The binder covered a patch on a NADAR domain-containing protein from the Terrabacteria group. This surface was built largely from loops and helices, and it mixed exposed tryptophans and prolines with acidic and basic side chains. The binder was a 63-residue miniprotein with three helices. All structures and binding effects described here were computed, and none was measured.

Target sequence: MSGSVGEPRSVEEVRALEERGHHLKYVYFWGHQPGPGGQACLSQWWESPFTVDDVTFRTAEHWMMAQKARLFGDEEAFTRILAAPHPKAAKDLGQKVRGFDEATWVDHRFEIVTAGNVAKFGQDSTLREYLLGTGSRVLVEASPRDRIWGIGLAADDDRAASPSQWLGLNLLGFALMEARGRLAAAAT

Starting binder sequence: MERTEDDEIALEVYREYGPDELAFFANYLAQRRGWPLASPAERRAIAREVRRRLRRVVREAAQ

Here is the predicted structure of the unmutated complex.
């Protein structure tokens, strides 16, 4: 069995595909206004409750911050994050997680965000249809200041159309694409 | 101008995290104002009003 070419998982892989002559299509989700296509739901702050191991998370941000607290053994933060009344509060609490170690977080954050989005998009039929409906498009968080989860550019920046000019890792985009792949595989 | 609780949260978002997170918070507010069930024209109106409100809140807080 030949190794199959999967979807790109990094900016480097996106660039390699374009250099080989593939014409990739993109969905930019952050933008200055919600489009009629519903890509606003790709945001970690979109409220769509989902349940994992009998625990309900109101947003993917609540999930990410709660998993961060659990990763570092801060059970008080975990409990407070679950009760946070909105994603901003969840993010604030996540920044105060005790015992935080950046190297450990860097090693786990991609899979944590991926797993949360598998649950978020897998447990709501409208969200599932949206995410699967993006097909093989590259999902891009066009966030001017986020160089880890986004590309560090606004969607209307001319450089956003050229992956070689992106300023960030786009980890949220790739985590959503990985979740899309897992959900598509489960449907077969 | 009299600020709502949402305005105060938005201002904190802007001050602590910047305009990118403010835009994400605006989308969160639009969702709660019925954006998912709205027509395309209504969606644009909801988003514009929320965005206009938050820009005004930020501007006036800087005075």
């Amino acid at each position: 069995m030949s190794g199959s070419v999967g979807e790109p998982r990094s900016v480097e892989e996106v660039r390699a595909l374009e250099e080989r002559g593939h014409h990739l299509k993109y969905v930019y989700f952050w933008g200055h206004q919600p489009g009629p296509g519903g890509q606003a739901c790709l945001s970690q702050w979109w409220e769509s409750p989902f349940t994992v191991d009998d625990v309900t998370f109101r947003t993917a941000e609540h999930w990410m911050m709660a998993q961060k607290a659990r990763l570092f053994g801060d059970e008080e933060a975990f409990t407070r994050i679950l009760a946070a009344p909105h994603p901003k509060a969840a993010k604030d609490l996540g920044q105060k997680v005790r015992g935080f170690d950046e190297a450990t977080w860097v090693d786990h954050r991609f899979e944590i965000v991926t797993a949360g989005n598998v649950a978020k998009f897998g447990q709501d039929s409208t969200l599932r249809e949206y995410l699967l409906g993006t097909g093989s498009r590259v999902l891009v968080e066009a966030s001017p200041r986020d160089r880890i989860w986004g590309i560090g550019l606004a969607a209307d920046d001319d450089r956003a159309a050229s992956p070689s000019q992106w300023l960030g890792l786009n980890l949220l985009g790739f985590a959503l694409m990985e979740a899309r792949g897992r959900l598509a595989a489960a449907a077969t | 101008m009299e600020r709502t609780e949402d305005d105060e949260i938005a201002l904190e978002v802007y001050r602590e995290y910047g305009p990118d997170e403010l835009a994400f918070f605006a989308n969160y507010l639009a969702q709660r104002r019925g954006w998912p069930l709205a027509s395309p024209a209504e969606r644009r109106a909801i988003a514009r009003e929320v965005r206009r409100r938050l820009r005004r809140v930020v501007r006036e807080a800087a005075q």

Each trial made one substitution in the binder and was compared with the running best, initially the starting design.

Trial 1, E12N, gave a predicted loss. In the binder's first helix, E12 had formed a salt bridge with target K88. The variant could not be placed reliably on the target, plausibly because asparagine is shorter and has no charge to pair with lysine.

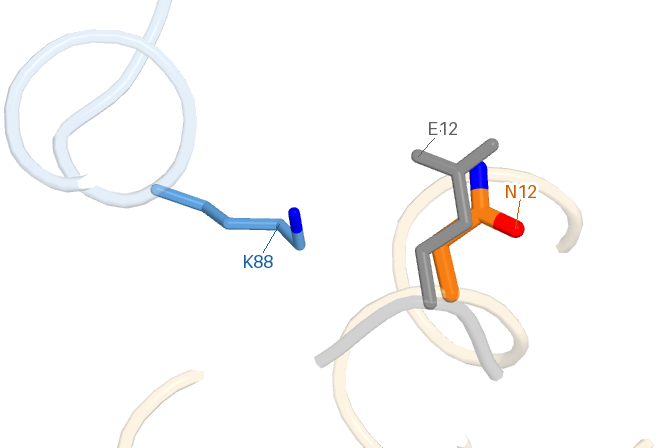
E12N is shown with target K88, with the old side chain in gray, the new one in orange and the target residue in blue. Only one of the repeated predictions is pictured each time, with dashes for its possible hydrogen bonds; the text counts only contacts that most of the models share.

In trial 2, Y28Q underperformed badly in silico. Y28, in the binder's second helix, had rested against target H86 and P87, and with glutamine the binding geometry became uncertain. A flexible amide probably could not replace the flat face that tyrosine offered those two rings.

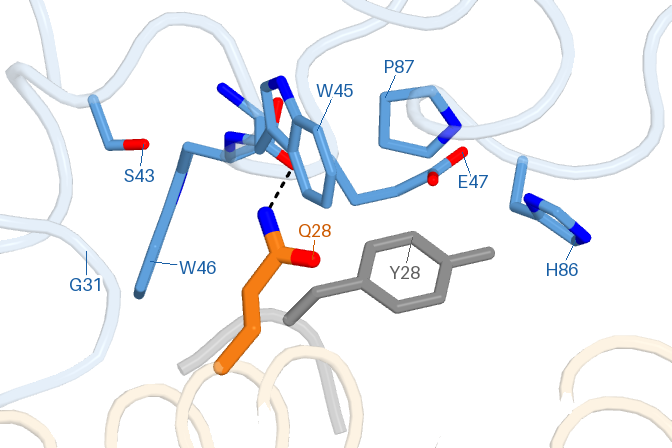
Y28Q is shown with target residues including W45, E47, H86 and P87.

Y17P, in trial 3, was strongly disfavored by the calculation. From the first helix, Y17 had lain against target K88, K91 and Q95 and hydrogen-bonded to D92 and Q95. No dependable placement emerged for the variant. Proline lacks both the ring's reach and its hydroxyl, and may also have distorted the helix.

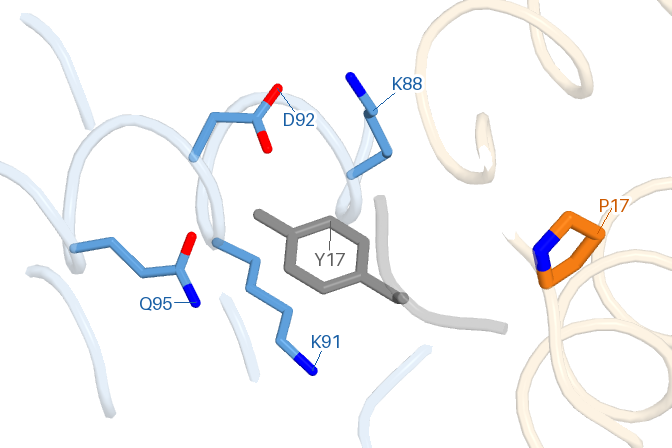
Y17P is laid onto the earlier design's pose, with target K88, K91, D92 and Q95.

Trial 4, P36R, came out ahead in the prediction and became the running best. The binder's loop proline had touched target W46, whereas the arginine made no persistent contact. Elsewhere, binder Y28 gained hydrogen bonds to target R58 and the P85 backbone, and binder F24 met target S43 but left E141. Binder I9 lost target K88, and binder W35 lost target P34. The benefit may have been indirect, with a less constrained loop letting the second helix settle differently.

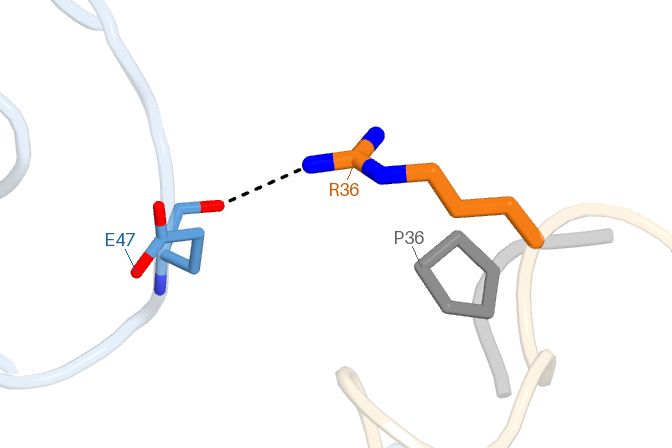
P36R is shown with target E47, with the old binder laid onto the new pose.

In trial 5, D20Y left predicted binding about level and was not kept. Early in the second helix, D20 had touched target P144 and hydrogen-bonded to S143 and the R145 backbone. Tyrosine gave up those bonds and lay against target W30, P144 and A154. Binder E21 picked up a hydrogen bond to S143, while binder Y17, P19 and E21 each shed some packing. The gains and losses seem to have canceled.

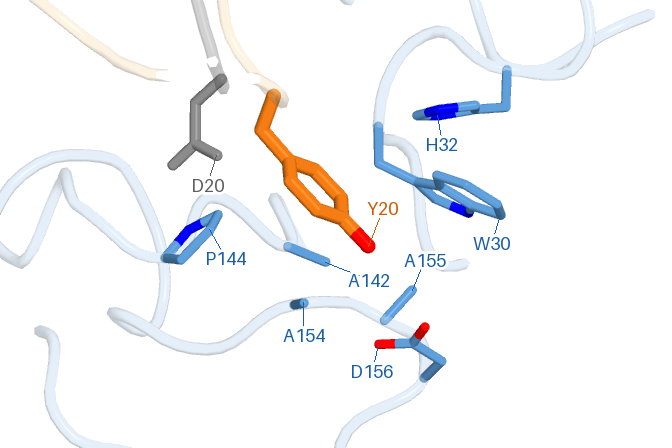
D20Y is shown with target residues including W30, P144 and A154.

Trial 6, E16Y, produced a much poorer predicted binder. E16, in the first helix, had formed a salt bridge with target K88 while sitting near the like-charged D92. Tyrosine left the complex without a well-defined arrangement, suggesting that the charge pairing had been worth more than any relief from repulsion.

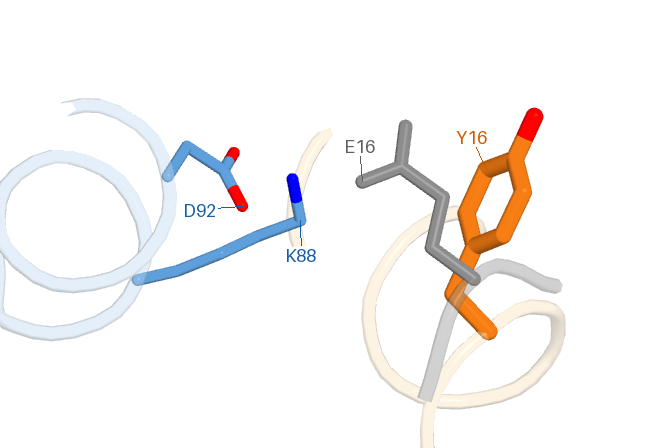
E16Y is shown with target K88 and D92.

R32Q, in trial 7, brought a predicted gain and was carried forward. The arginine, in the binder's second helix, had made no lasting contact, and glutamine only grazed target E47. Binder I9 also regained its contact with target K88. These small changes did not clearly explain the result.

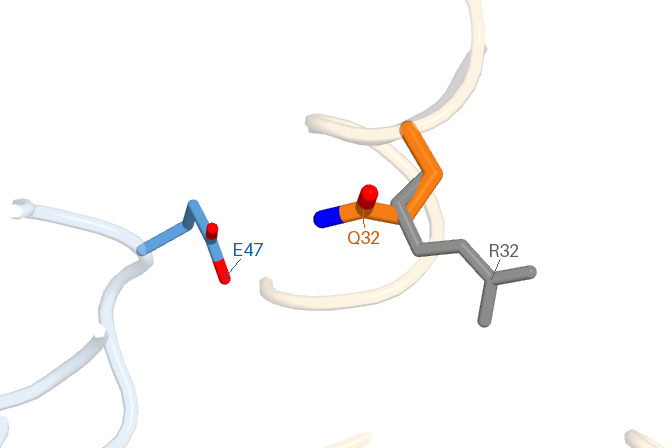
R32Q is shown with target E47.

Trial 8, E16D, made no appreciable difference in the calculation, so glutamate stayed. Aspartate preserved the salt bridge with target K88, also packed against it, and remained near D92. Binder R15 came close to the like-charged K88. Set beside E16Y, this suggested that a negative charge mattered more here than side-chain length.

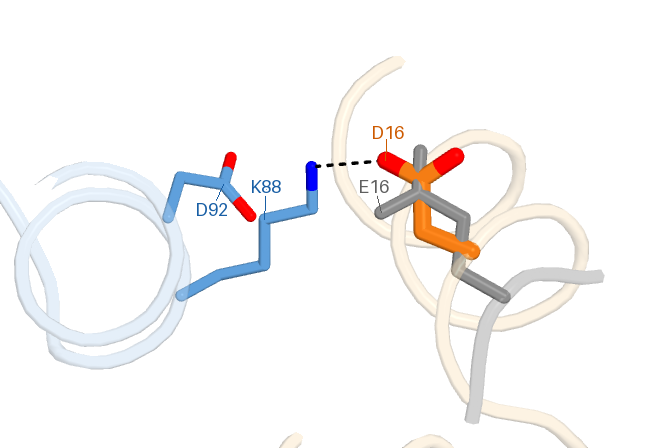
E16D is shown with target K88 and D92.

In trial 9, D20S outperformed the running best in silico and replaced it. By this stage, D20 only packed against target P144. Serine hydrogen-bonded to the target's A142 backbone and touched S143. Binder F24 recovered target E141 and binder Q32 hydrogen-bonded to target E47, although binder E21 moved near the like-charged E141. Since tyrosine had also removed the charge without benefit, serine's small size and backbone hydrogen bond were the likelier explanation.

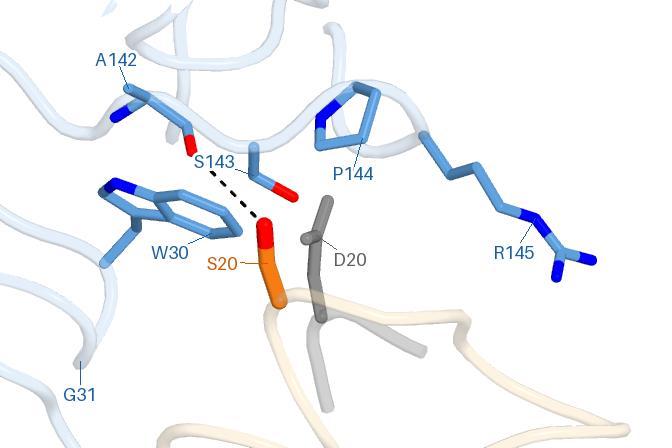
D20S is shown with target residues including A142, S143 and P144.

Trial 10, Y28W, was favored by the calculation and became the running best. Tryptophan retained tyrosine's packing against target E47, H86 and P87, but exchanged the hydrogen bonds to R58 and the P85 backbone for one to E47. The backbone of binder R15 also gained a hydrogen bond to target R145. The broader indole probably covered this site better while still supplying a hydrogen-bond donor.

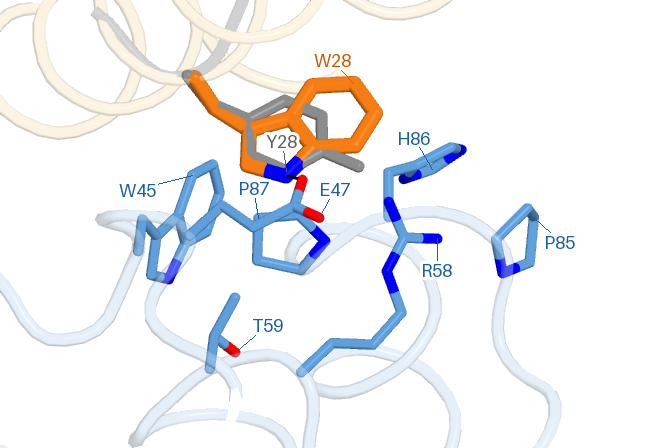
Y28W is shown with target residues including E47, R58, P85, H86 and P87.

R43F, in trial 11, caused a large predicted loss. R43, in the binder's third helix, had no stable target contact in the running best. Phenylalanine reached target P34, G35 and W46, while binder W35 lost its hold on W46. The new ring may have displaced a more useful interaction between the two tryptophans.

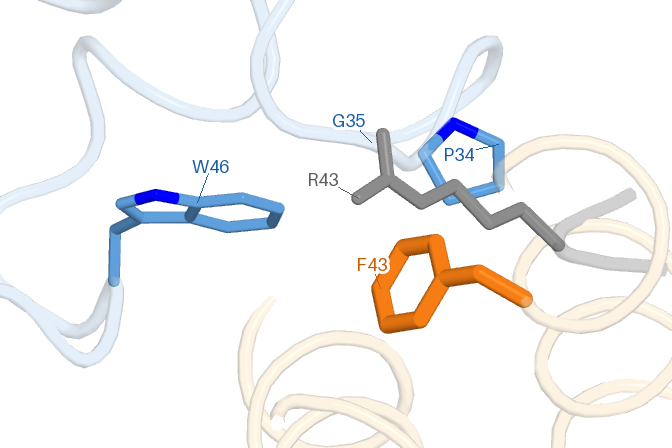
R43F is shown with target P34, G35 and W46.

Trial 12, Y17D, came out far behind in the prediction. Aspartate formed salt bridges with target K88 and K91, and its backbone hydrogen-bonded to R145, but tyrosine's packing and its bonds to target D92 and Q95 were gone. Binder E12 lost its salt bridge, merely touching target K88 and approaching the like-charged D92. Binder R15 and P19 lost target R145 and P144, respectively. As with proline, the missing phenol ring was a likely cause, and new charge pairs did not compensate.

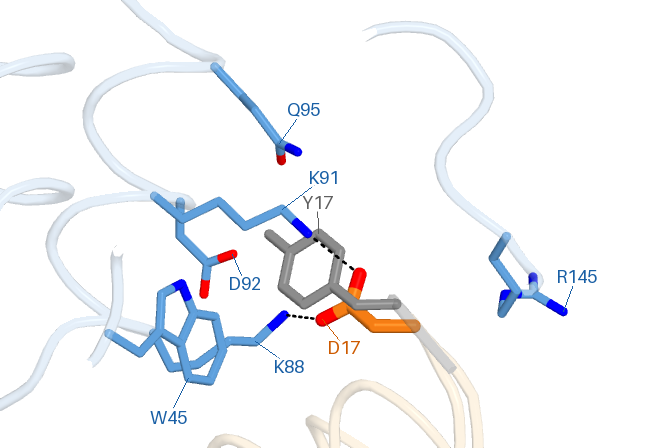
Y17D is shown with target residues including K88, K91, D92, Q95 and R145.

In trial 13, W28L made a far poorer predicted binder. Tryptophan had hydrogen-bonded to target E47 and packed against E47, H86 and P87, whereas the leucine variant had no trustworthy placement. Together with the glutamine and tyrosine results, this implied that the site needed an aromatic face, perhaps with a donor, and that hydrophobicity alone was insufficient.

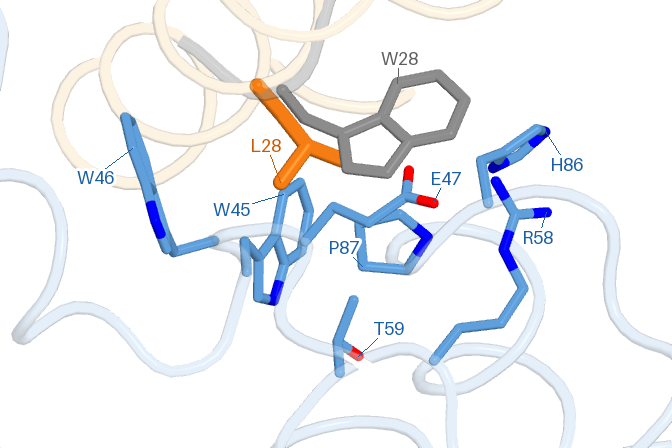
W28L is laid onto the earlier design's pose, with target residues including E47, H86 and P87.

Trial 14, N27E, was heavily disfavored by the calculation. N27, in the second helix, had rested against target W46, and with glutamate the model could not settle on a bound arrangement. A longer, charged side chain may have fitted poorly beside the indole, though that contact alone did not explain so large an effect.

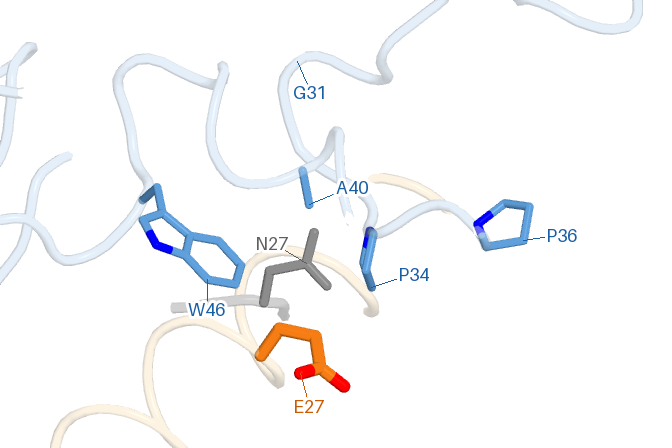
N27E is shown with target residues including G31, P34 and W46.

E12T, in trial 15, led to a large predicted loss. Threonine removed the carboxylate that had paired with target K88, and the binder's position became uncertain. As with asparagine, the lost charge was the simplest explanation, and threonine's branching may also have suited the helix poorly.

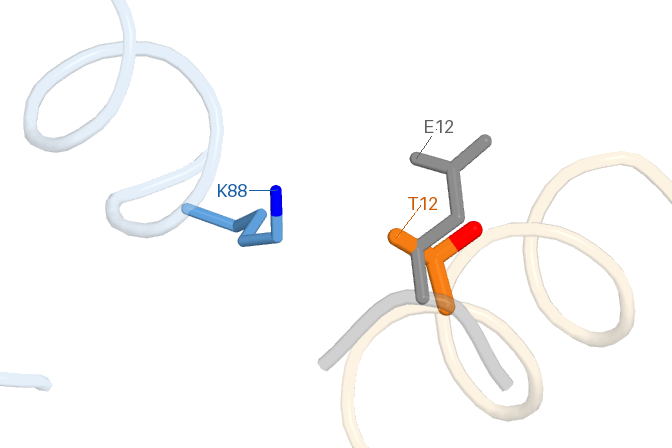
E12T is shown with target K88.

The best design overall was the one from trial 10, carrying D20S, Y28W, R32Q and P36R. It was a far better predicted binder than the starting design, and its interface was modelled with confidence.

Final binder sequence: MERTEDDEIALEVYREYGPSELAFFANWLAQQRGWRLASPAERRAIAREVRRRLRRVVREAAQ

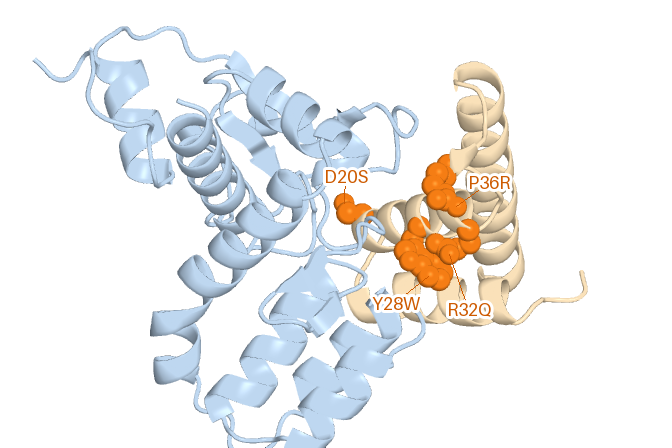
The final complex is shown with the target in pale blue, the binder in pale orange and the side chains that differ from the start as orange spheres.

On the binder's first helix, the predictions favored acids at positions 12 and 16 facing target K88, with glutamate or aspartate serving at 16. They also favored tyrosine at 17, spanning target K88, K91, D92 and Q95. On the second helix, they preferred a small hydrogen-bonding residue at 20 beside target A142 and S143, asparagine over glutamate at 27 against target W46, and a large aromatic at 28 against target E47, H86 and P87, with tryptophan the best of those tried. Binder V13, F24 and F25 packed around target W45 but were never varied, so their preferences remained untested. Glutamine at binder position 32 and arginine at 36 were favored for less certain reasons.

The changes to avoid, according to the calculations, were neutralizing either acid facing target K88, removing the aromatic ring at binder position 17 or 28, putting glutamate at 27, and crowding binder W35 away from target W46 with phenylalanine at 43.